Student: The target is an amidohydrolase-related domain-containing protein from Basidiomycota: MPSLVSTAPIRTDQPCPPGSWDVHHHIFDLDKFPLAPTRHFTPSSAPLRSFETFQHSMGIEHACIAHGLSFGTDPSSLLYYLKYFNETGRAYACIDIEKTTDEQIQSMKDQGVKGIRIDYHLHKAQHDKEQQIRCMKRYADRIAPFGWGLQTYHPHPEYYDSLAPIIASLPVSMVVDHFGGLKTASLLEFQGIDTSSFDVAAQPGLGALCSLLKDNKLWIKLSAPYRCSEDPTFEDMKPLVRALVDANPDRVLYGSDWPHTQPFHRRPKGLKGEDVETFLDFDDKTWVNKLKTWLSDDEWDKLMVKNPRVFIGYEGKD

The starting design is a 66-residue minibinder: QVPYLVQAAILEFADYEKDDDDLKAFIKSLEELIDEREEEAKKEPDNEPLKADLKESRKQLEELKN

Co-folded model of the target and the binder:
């Protein structure tokens, strides 16, 4: 019998290092898992097989799934995927904390859930900083006995001047998505806003986010630059990346935001929650390679490998 | 500049389902933002661009209230 030897090509163009984590993405296996009828948008299908192909193309070894808010408070798809990621995957879930028992929370924790993603749309809090404060306190009190953290996002970075003392006082960790919603001139110009006096480095909210980072009171995801910028090269993101890393290089995290749902400012007017939307055609490799050029080797290793291990509490072998 | 923040916040608010309570809460948040920037502006009485920005922001807020 002849011997067969595999000569499959080595993927030398992978931008992510060994042991790297992606701490923000969504899997939409819509053949298996129905979306919530009250959802604010309907994604196209983005099944597990496609995500695995994406991970391999990037060289990403670990995943922390952010609950897709289109599933509402039903974590069943997220728990299904945790079984298949086993030792290499974790998640932040969106659940109904008023109806979820301690036993159910403990069961999700045992399966690899590390915290809650708060759905501010569900709570009518997206544009209401007082309601955001109430949500953060209520969720934090519910989950603190389990050692879980909170994940939030809202499009008002200026709120952080008011939110920072609250976040700093929480009995649980806080992670904010996508640069905390900080803005660039190219985004504002795309929206028709005059930027003649805009200073990206002095924008309201940036100082508060940096202060929280310095005090180890916040984690922040350097993810989805298309939510902050309309510069086709994303070069205008550099000042934001440097400000956040300079504030605390030990508290920044990488997230792909795969499969790249549309940012709010690009969504057509009049879309209904049930209307199917396509994903952005985002070049993850070009972005990640550019991000790397803005960081020292140590900062890069922290962003991709060391920081997520601390954030997750991951003790596994790499 | 305060006018870019108020404009951006209004754009983020504009495309969602809302009721009178949502609008009232949003207006309160905008008022707080403008009030904070006005207090900062008192420390810079010669900053004419900042004064003009705050005047425009108050105009935008009043339009939203109506």
């Amino acid at each position: 019998m002849p011997s067969l030897v595999s000569t499959a090509p080595i993927r030398t163009d992978q931008p992510c290092p060994p042991g790297s984590w992606d701490v923000h993405h969504h899997i939409f296996d819509l053949d298996k898992f129905p979306l919530a009828p009250t959802r604010h948008f309907t994604p196209s299908s983005a099944p597990l097989r496609s995500f695995e192909t994406f991970q391999h193309s990037m060289g990403i070894e670990h995943a922390c799934i952010a609950h897709g808010l289109s599933f509402g408070t039903d974590p069943s798809s997220l728990l299904y995927y945790l079984k298949y990621f086993n030792e290499t995957g974790r998640a932040y879930a969106c659940i109904d904390i008023e109806k979820t028992t301690d036993e159910q929370i403990q069961s999700m924790k045992d399966q690899g859930v590390k915290g809650i993603r708060i759905d501010y749309h569900l709570h009518k809090a997206q544009h209401d900083k007082e309601q955001q404060i109430r949500c953060m306190k209520r969720y934090a009190d519910r989950i603190a006995p389990f050692g879980w953290g909170l994940q939030t996002y809202h499009p008002h970075p200026e709120y952080y001047d008011s939110l920072a003392p609250i976040i700093a006082s929480l009995p649980v960790s806080m992670v904010v998505d996508h640069f905390g919603g900080l803005k660039t001139a190219s985004l504002l110009e795309f929206q028709g806003i005059d930027t003649s006096s805009f200073d990206v480095a002095a924008q309201p909210g940036l100082g508060a986010l940096c202060s929280l980072l310095k005090d180890n009171k916040l984690w922040i995801k350097l993810s989805a630059p298309y939510r902050c910028s309309e510069d086709p090269t994303f070069e205008d993101m550099k000042p934001l990346v440097r400000a956040l890393v300079d504030a605390n290089p030990d508290r920044v995290l990488y997230g792909s935001d795969w499969p790249h749902t549309q940012p709010f400012h690009r969504r057509p007017k009049g879309l209904k929650g049930e209307d199917v939307e396509t994903f952005l055609d985002f070049d993850d490799k070009t972005w990640v390679n550019k991000l790397k050029t803005w960081l020292s080797d140590d900062e890069w290793d922290k962003l991709m490998v060391k920081n997520p291990r601390v954030f997750i509490g991951y003790e596994g072998k790499d | 500049q305060v006018p870019y923040l108020v404009q951006a916040a209004i754009l983020e608010f504009a495309d969602y389902e809302k009721d009178d309570d949502d609008l009232k809460a949003f207006i309160k948040s905008l008022e707080e933002l403008i009030d904070e920037r006005e207090e900062e502006a008192k420390k810079e009485p010669d900053n004419e661009p900042l004064k003009a920005d705050l005047k425009e922001s108050r105009k935008q807020l009043e339009e939203l209230k109506n």

How does it sit on the target?

Tutor: All structures and binding effects here are computed predictions, not laboratory measurements. On the binder's first helix, Tyr4 rests against target Leu188 and Phe198, Leu5 against Pro204, and Gln7 and Leu11 against Ile193. On its second helix, Ser29 meets target Tyr159, while Lys28 and Glu32 form salt bridges with target Glu130 and Lys129, respectively.

Student: Taking that as the parent sequence, what do Gln1Lys and Tyr4Lys do in the first step?

Tutor: They come out behind in the prediction. Binder Gln1 grazes target Ser197 and Tyr4 covers Leu188 and Phe198, but the variant cannot be placed reliably. A charge may suit that hydrophobic patch poorly, though either substitution could be responsible.

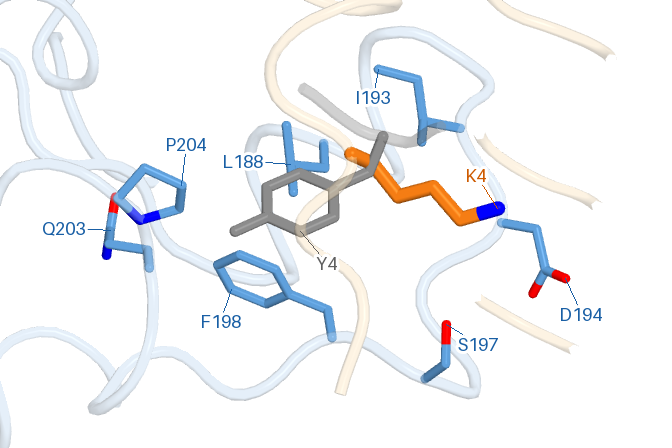
Tyr4Lys near target Leu188 and Phe198, with the old side chain gray, the new one orange and target residues blue. These views use one predicted model apiece and draw its polar contacts as dashes; only those that persist from model to model count as bonds in the text.

Student: What about Tyr4Phe with Ala8Ser?

Tutor: Predicted affinity is about the same, so the parent sequence stays. Binder Phe4 keeps target Phe198 and trades Leu188 for Ser197. Ser8 touches target Lys183, as alanine does, and adds a hydrogen bond to Gln191. The tyrosine hydroxyl seems dispensable in this pairing.

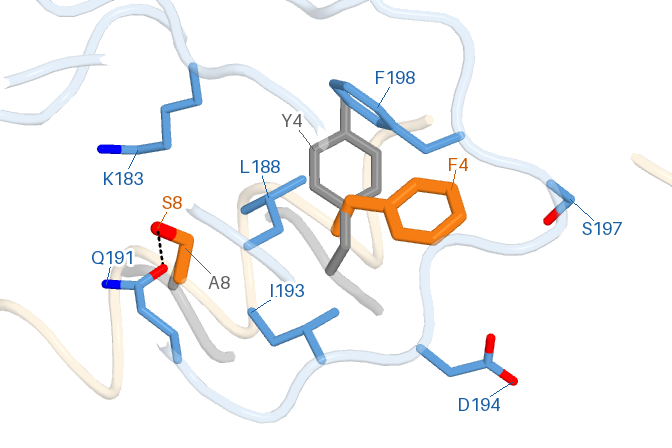
Tyr4Phe and Ala8Ser with target Lys183, Leu188, Gln191 and Phe198.

Student: And Asn66Gln?

Tutor: The predicted effect is neutral, and it is not kept. Neither amide at the binder's end makes a lasting target contact.

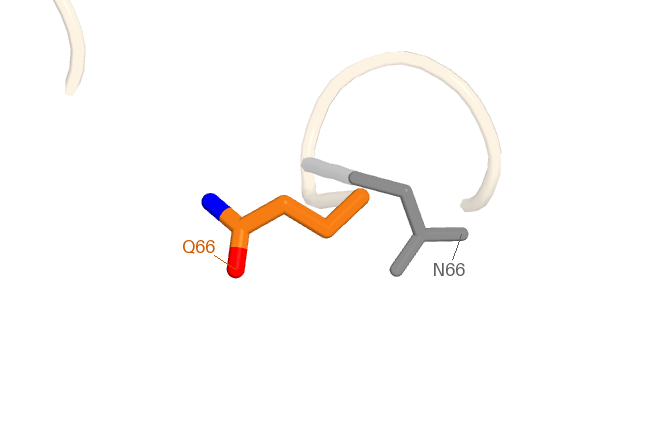
Asn66Gln, with no target residue close enough to draw.

Student: How do Gln7Phe and Leu11Tyr fare?

Tutor: The variant is expected to be a weaker binder. Both original residues lie against target Ile193, with Leu11 also reaching Gln191, and replacing them leaves the docking uncertain. Two aromatic rings may be too bulky here.

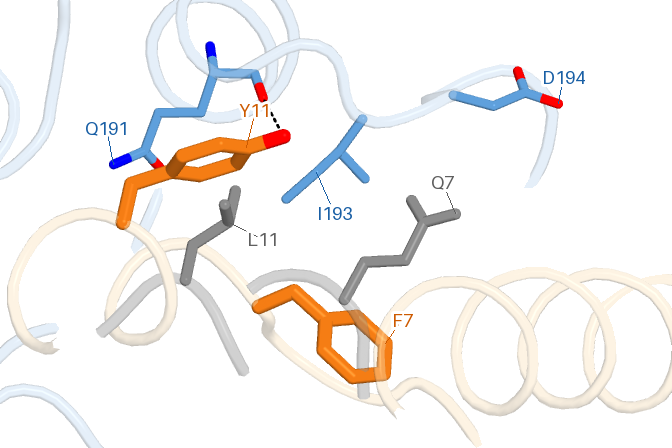
Gln7Phe and Leu11Tyr beside target Gln191, Ile193 and Asp194.

Student: What does Gln7Ala do alone?

Tutor: Predicted affinity is lower, and no dependable pose emerges. Alanine is probably too short to reproduce binder Gln7's contact with target Ile193, so glutamine stays.

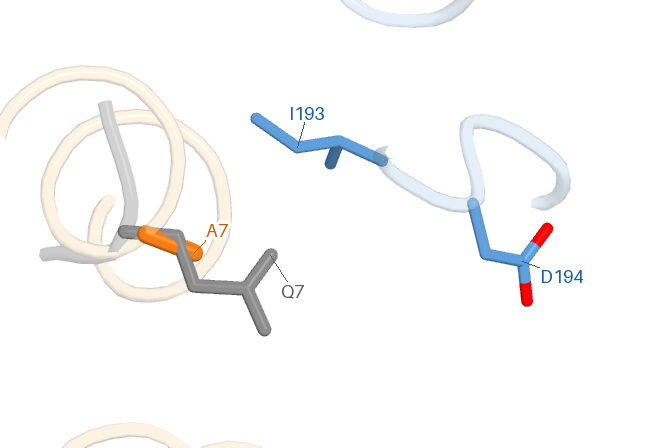
Gln7Ala beside target Ile193 and Asp194.

Student: What about Ser29Thr on the second helix?

Tutor: It comes out level in the prediction and is not adopted. Binder Thr29 keeps serine's contact with target Tyr159 and adds Lys129, while binder Lys28 loses its packing against target Glu130. There appears to be room for an extra methyl group.

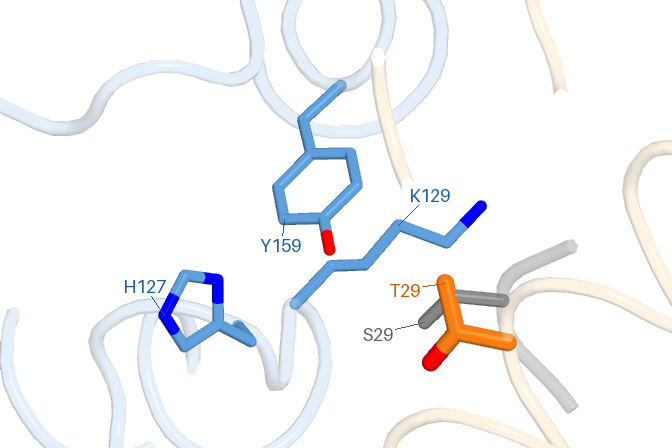
Ser29Thr among target His127, Lys129 and Tyr159.

Student: What happens with Asp21Pro?

Tutor: It comes out far ahead in the prediction and becomes the parent sequence. Neither residue holds a target contact. Elsewhere, binder Gln1 gains contacts with target Asp199 and Ala202, while the losses include binder Glu12's salt bridge to target Lys183. These shifts do not readily explain the gain. Proline restricts the backbone and may steady the beginning of the second helix.

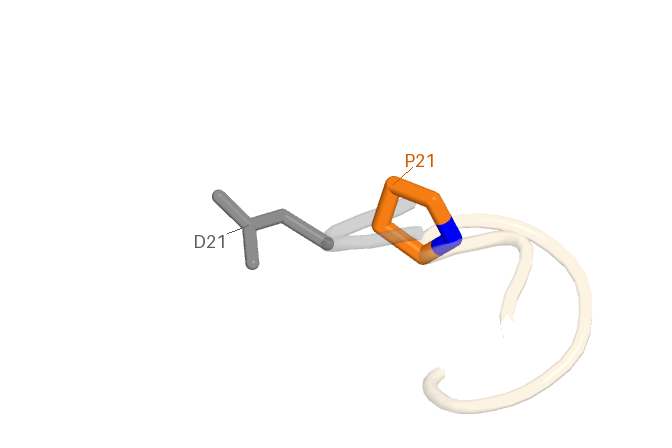
Asp21Pro, with no target residue near enough to show.

Student: On that background, what do Gln1Met and Arg37Tyr do?

Tutor: The predicted effect is strongly negative. Binder Met1 keeps glutamine's packing partners, though its hydrogen bond goes to the backbone of target Ser197 instead of Asp199. Binder Arg37's salt bridge with target Asp161 gives way to a tyrosine that only brushes Pro204. That loss may matter, but this step cannot separate the substitutions.

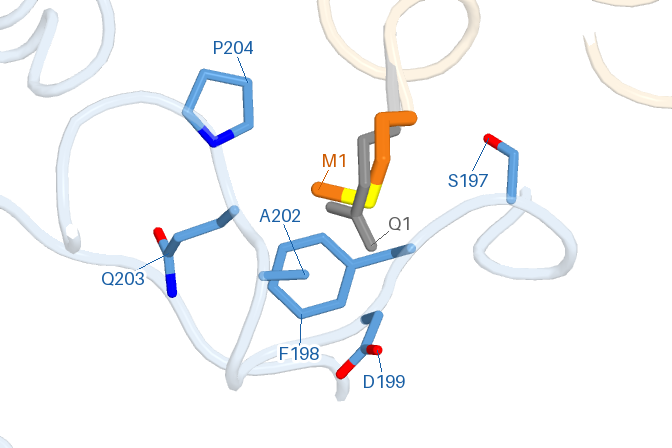
Gln1Met near target Ser197, Phe198, Asp199 and Pro204.

Student: And Val2Leu?

Tutor: Predicted affinity is essentially unchanged, and the parent sequence stands. Binder Val2 has no steady partner, and the longer leucine just reaches target Pro204, perhaps too lightly to matter.

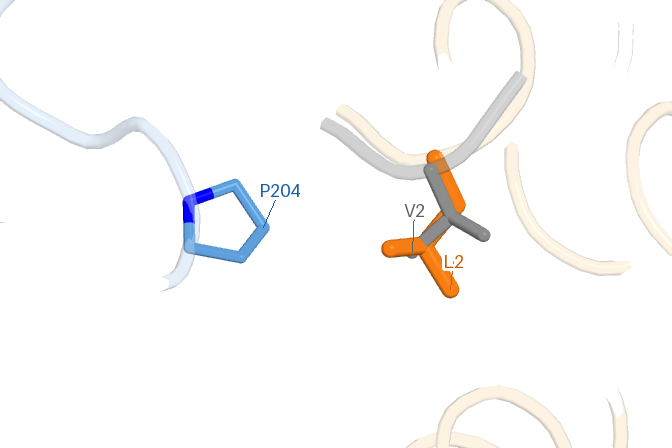
Val2Leu beside target Pro204.

Student: How about Tyr4His with Glu32His?

Tutor: The pair is far inferior by the score. Binder Tyr4 nestles against target Leu188, Phe198 and Pro204, and Glu32 pairs with target Lys129, whereas the variant has no trustworthy placement. Histidine is smaller and more polar than tyrosine and lacks glutamate's negative charge, so either site could suffer.

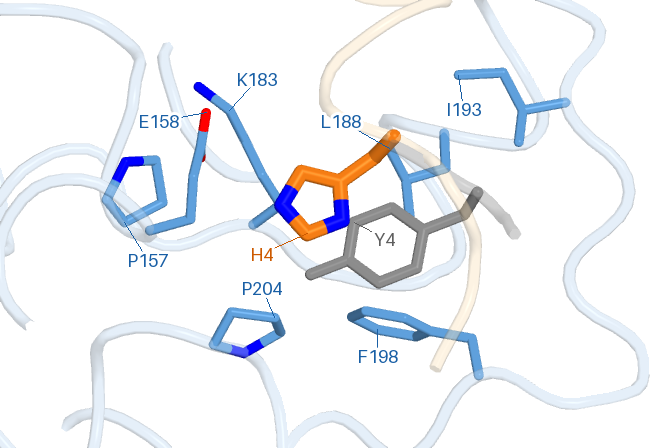
Tyr4His among target Leu188, Ile193, Phe198 and Pro204.

Student: What does Ser29Leu do?

Tutor: Predicted affinity is much lower. Binder Ser29 fits against target Lys129 and Tyr159, and with leucine the pose becomes uncertain. Since threonine is tolerated, the likely problem is limited space.

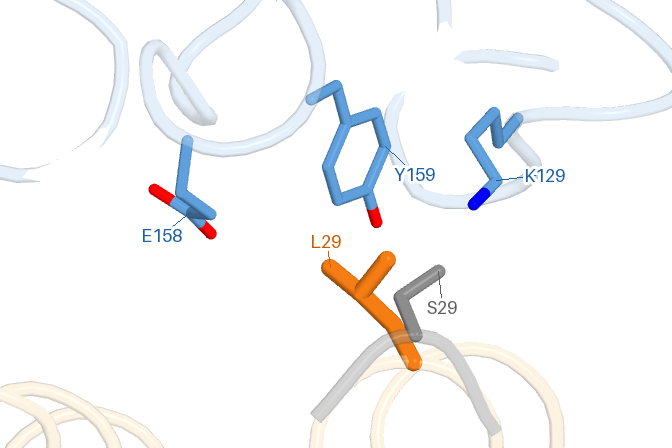
Ser29Leu with target Lys129, Glu158 and Tyr159.

Student: And Leu5Gly together with Ser29Gln?

Tutor: They come out far behind in the prediction, without a reliable pose. Glycine removes the binder side chain touching target Glu158 and can loosen a helix. Glutamine may crowd target Lys129 and Tyr159. Either could account for the drop.

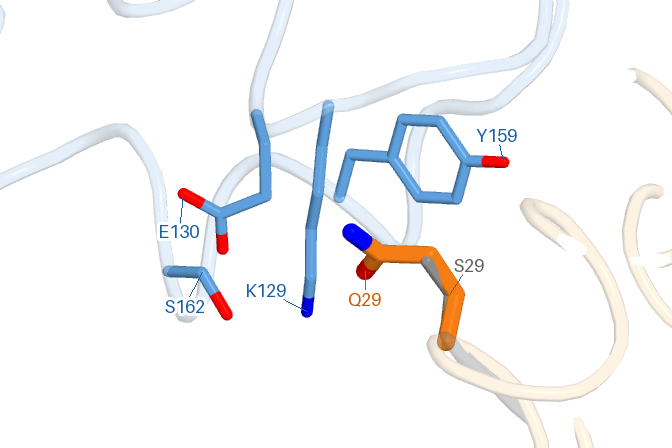
Ser29Gln laid onto the parent sequence's pose, near target Lys129, Glu130, Tyr159 and Ser162.

Student: What does Arg37Tyr do by itself?

Tutor: This variant is expected to be a much weaker binder. The salt bridge to target Asp161 is again exchanged for a glancing touch on Pro204. On this parent sequence, that substitution suffices for a large drop without Gln1Met.

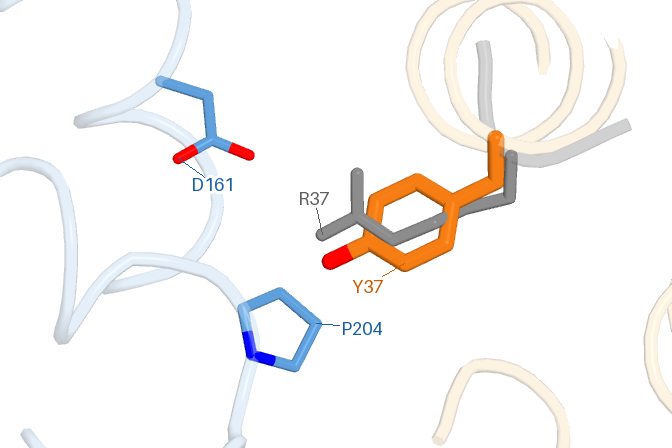
Arg37Tyr near target Asp161 and Pro204.

Student: What about Asp22Glu combined with Arg37Tyr?

Tutor: The predicted effect is positive, and both enter the parent sequence. Binder Asp22 touches target His127, while the longer Glu22 also reaches Lys124 and hydrogen-bonds to the backbone of Gln126 and His127. Binder Tyr37 still only skims target Pro204. Comparison with Arg37Tyr alone points to Glu22 as the source of the gain, probably through its reach, and shows that the salt bridge is not indispensable.

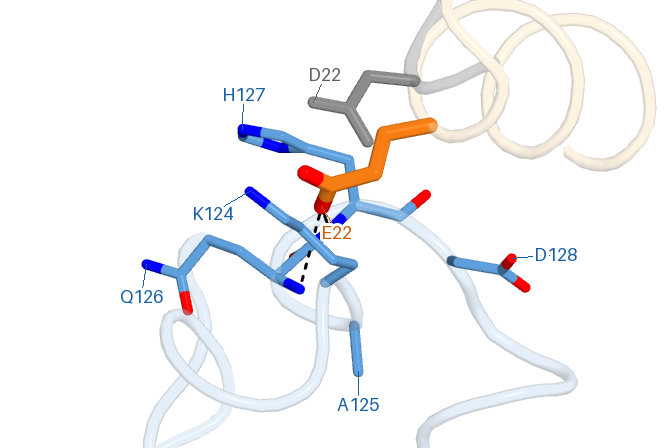
Asp22Glu beside target Lys124, Gln126 and His127.

Student: From there, what do Val2Leu and Leu33Val do?

Tutor: The pair is far superior by the score, and both are kept. Binder Leu2 now lies against target Glu158 and Pro204, where valine has no stable contact. Binder Val33 retains leucine's contact with target Glu158 and adds Lys129 and Tyr159. Val2Leu alone is neutral on an earlier parent sequence, so the smaller Val33 may let the binder settle differently, but its effect is not isolated.

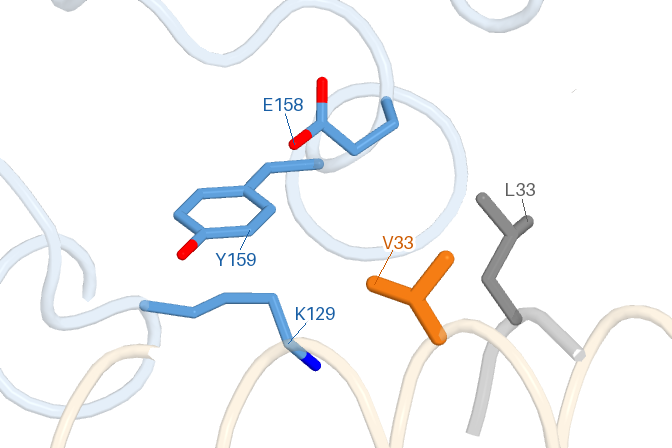
Leu33Val among target Lys129, Glu158 and Tyr159.

Student: Which design is best overall?

Tutor: The one carrying Val2Leu, Asp21Pro, Asp22Glu, Leu33Val and Arg37Tyr, which has a confidently modelled interface and comes out far ahead of the start in the prediction: QLPYLVQAAILEFADYEKDDPELKAFIKSLEEVIDEYEEEAKKEPDNEPLKADLKESRKQLEELKN

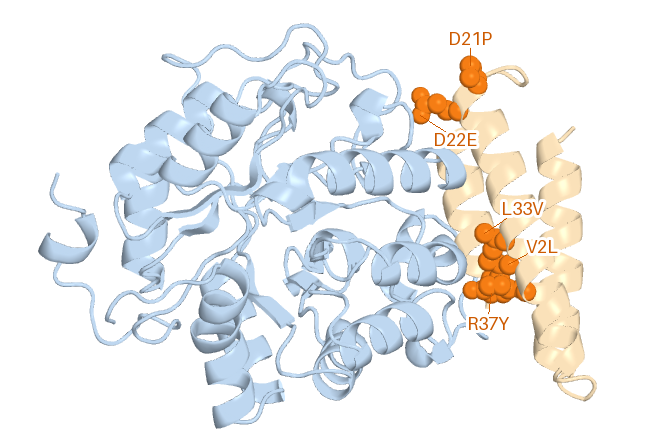
The whole final complex, with the target pale blue, the binder pale orange and side chains that differ from the start as orange spheres.

Student: So what does this target want from a binder?

Tutor: On the first helix, the predictions favor an aromatic residue, tyrosine or perhaps phenylalanine, at binder position 4 against target Phe198. Leucines at 2 and 5 cover target Glu158 and Pro204, while Gln7 and Leu11 meet target Ile193.

On the second helix, they favor proline at 21, glutamate at 22 beside target His127, and compact residues against target Lys129 and Tyr159: serine or threonine at 29 and, alongside Leu2, valine at 33. Binder Lys28 and Glu32 complement the charges of target Glu130 and Lys129. Binder Tyr37 ends up hydrogen-bonded to target Asp161, yet replacing Arg37 is favorable only in company with Glu22.

The predictions argue against alanine at 7 and bulky side chains at 29. Less certainly, because the evidence comes from paired substitutions, they also disfavor lysine or histidine at 4, glycine at 5, aromatic rings at both 7 and 11, and histidine at 32.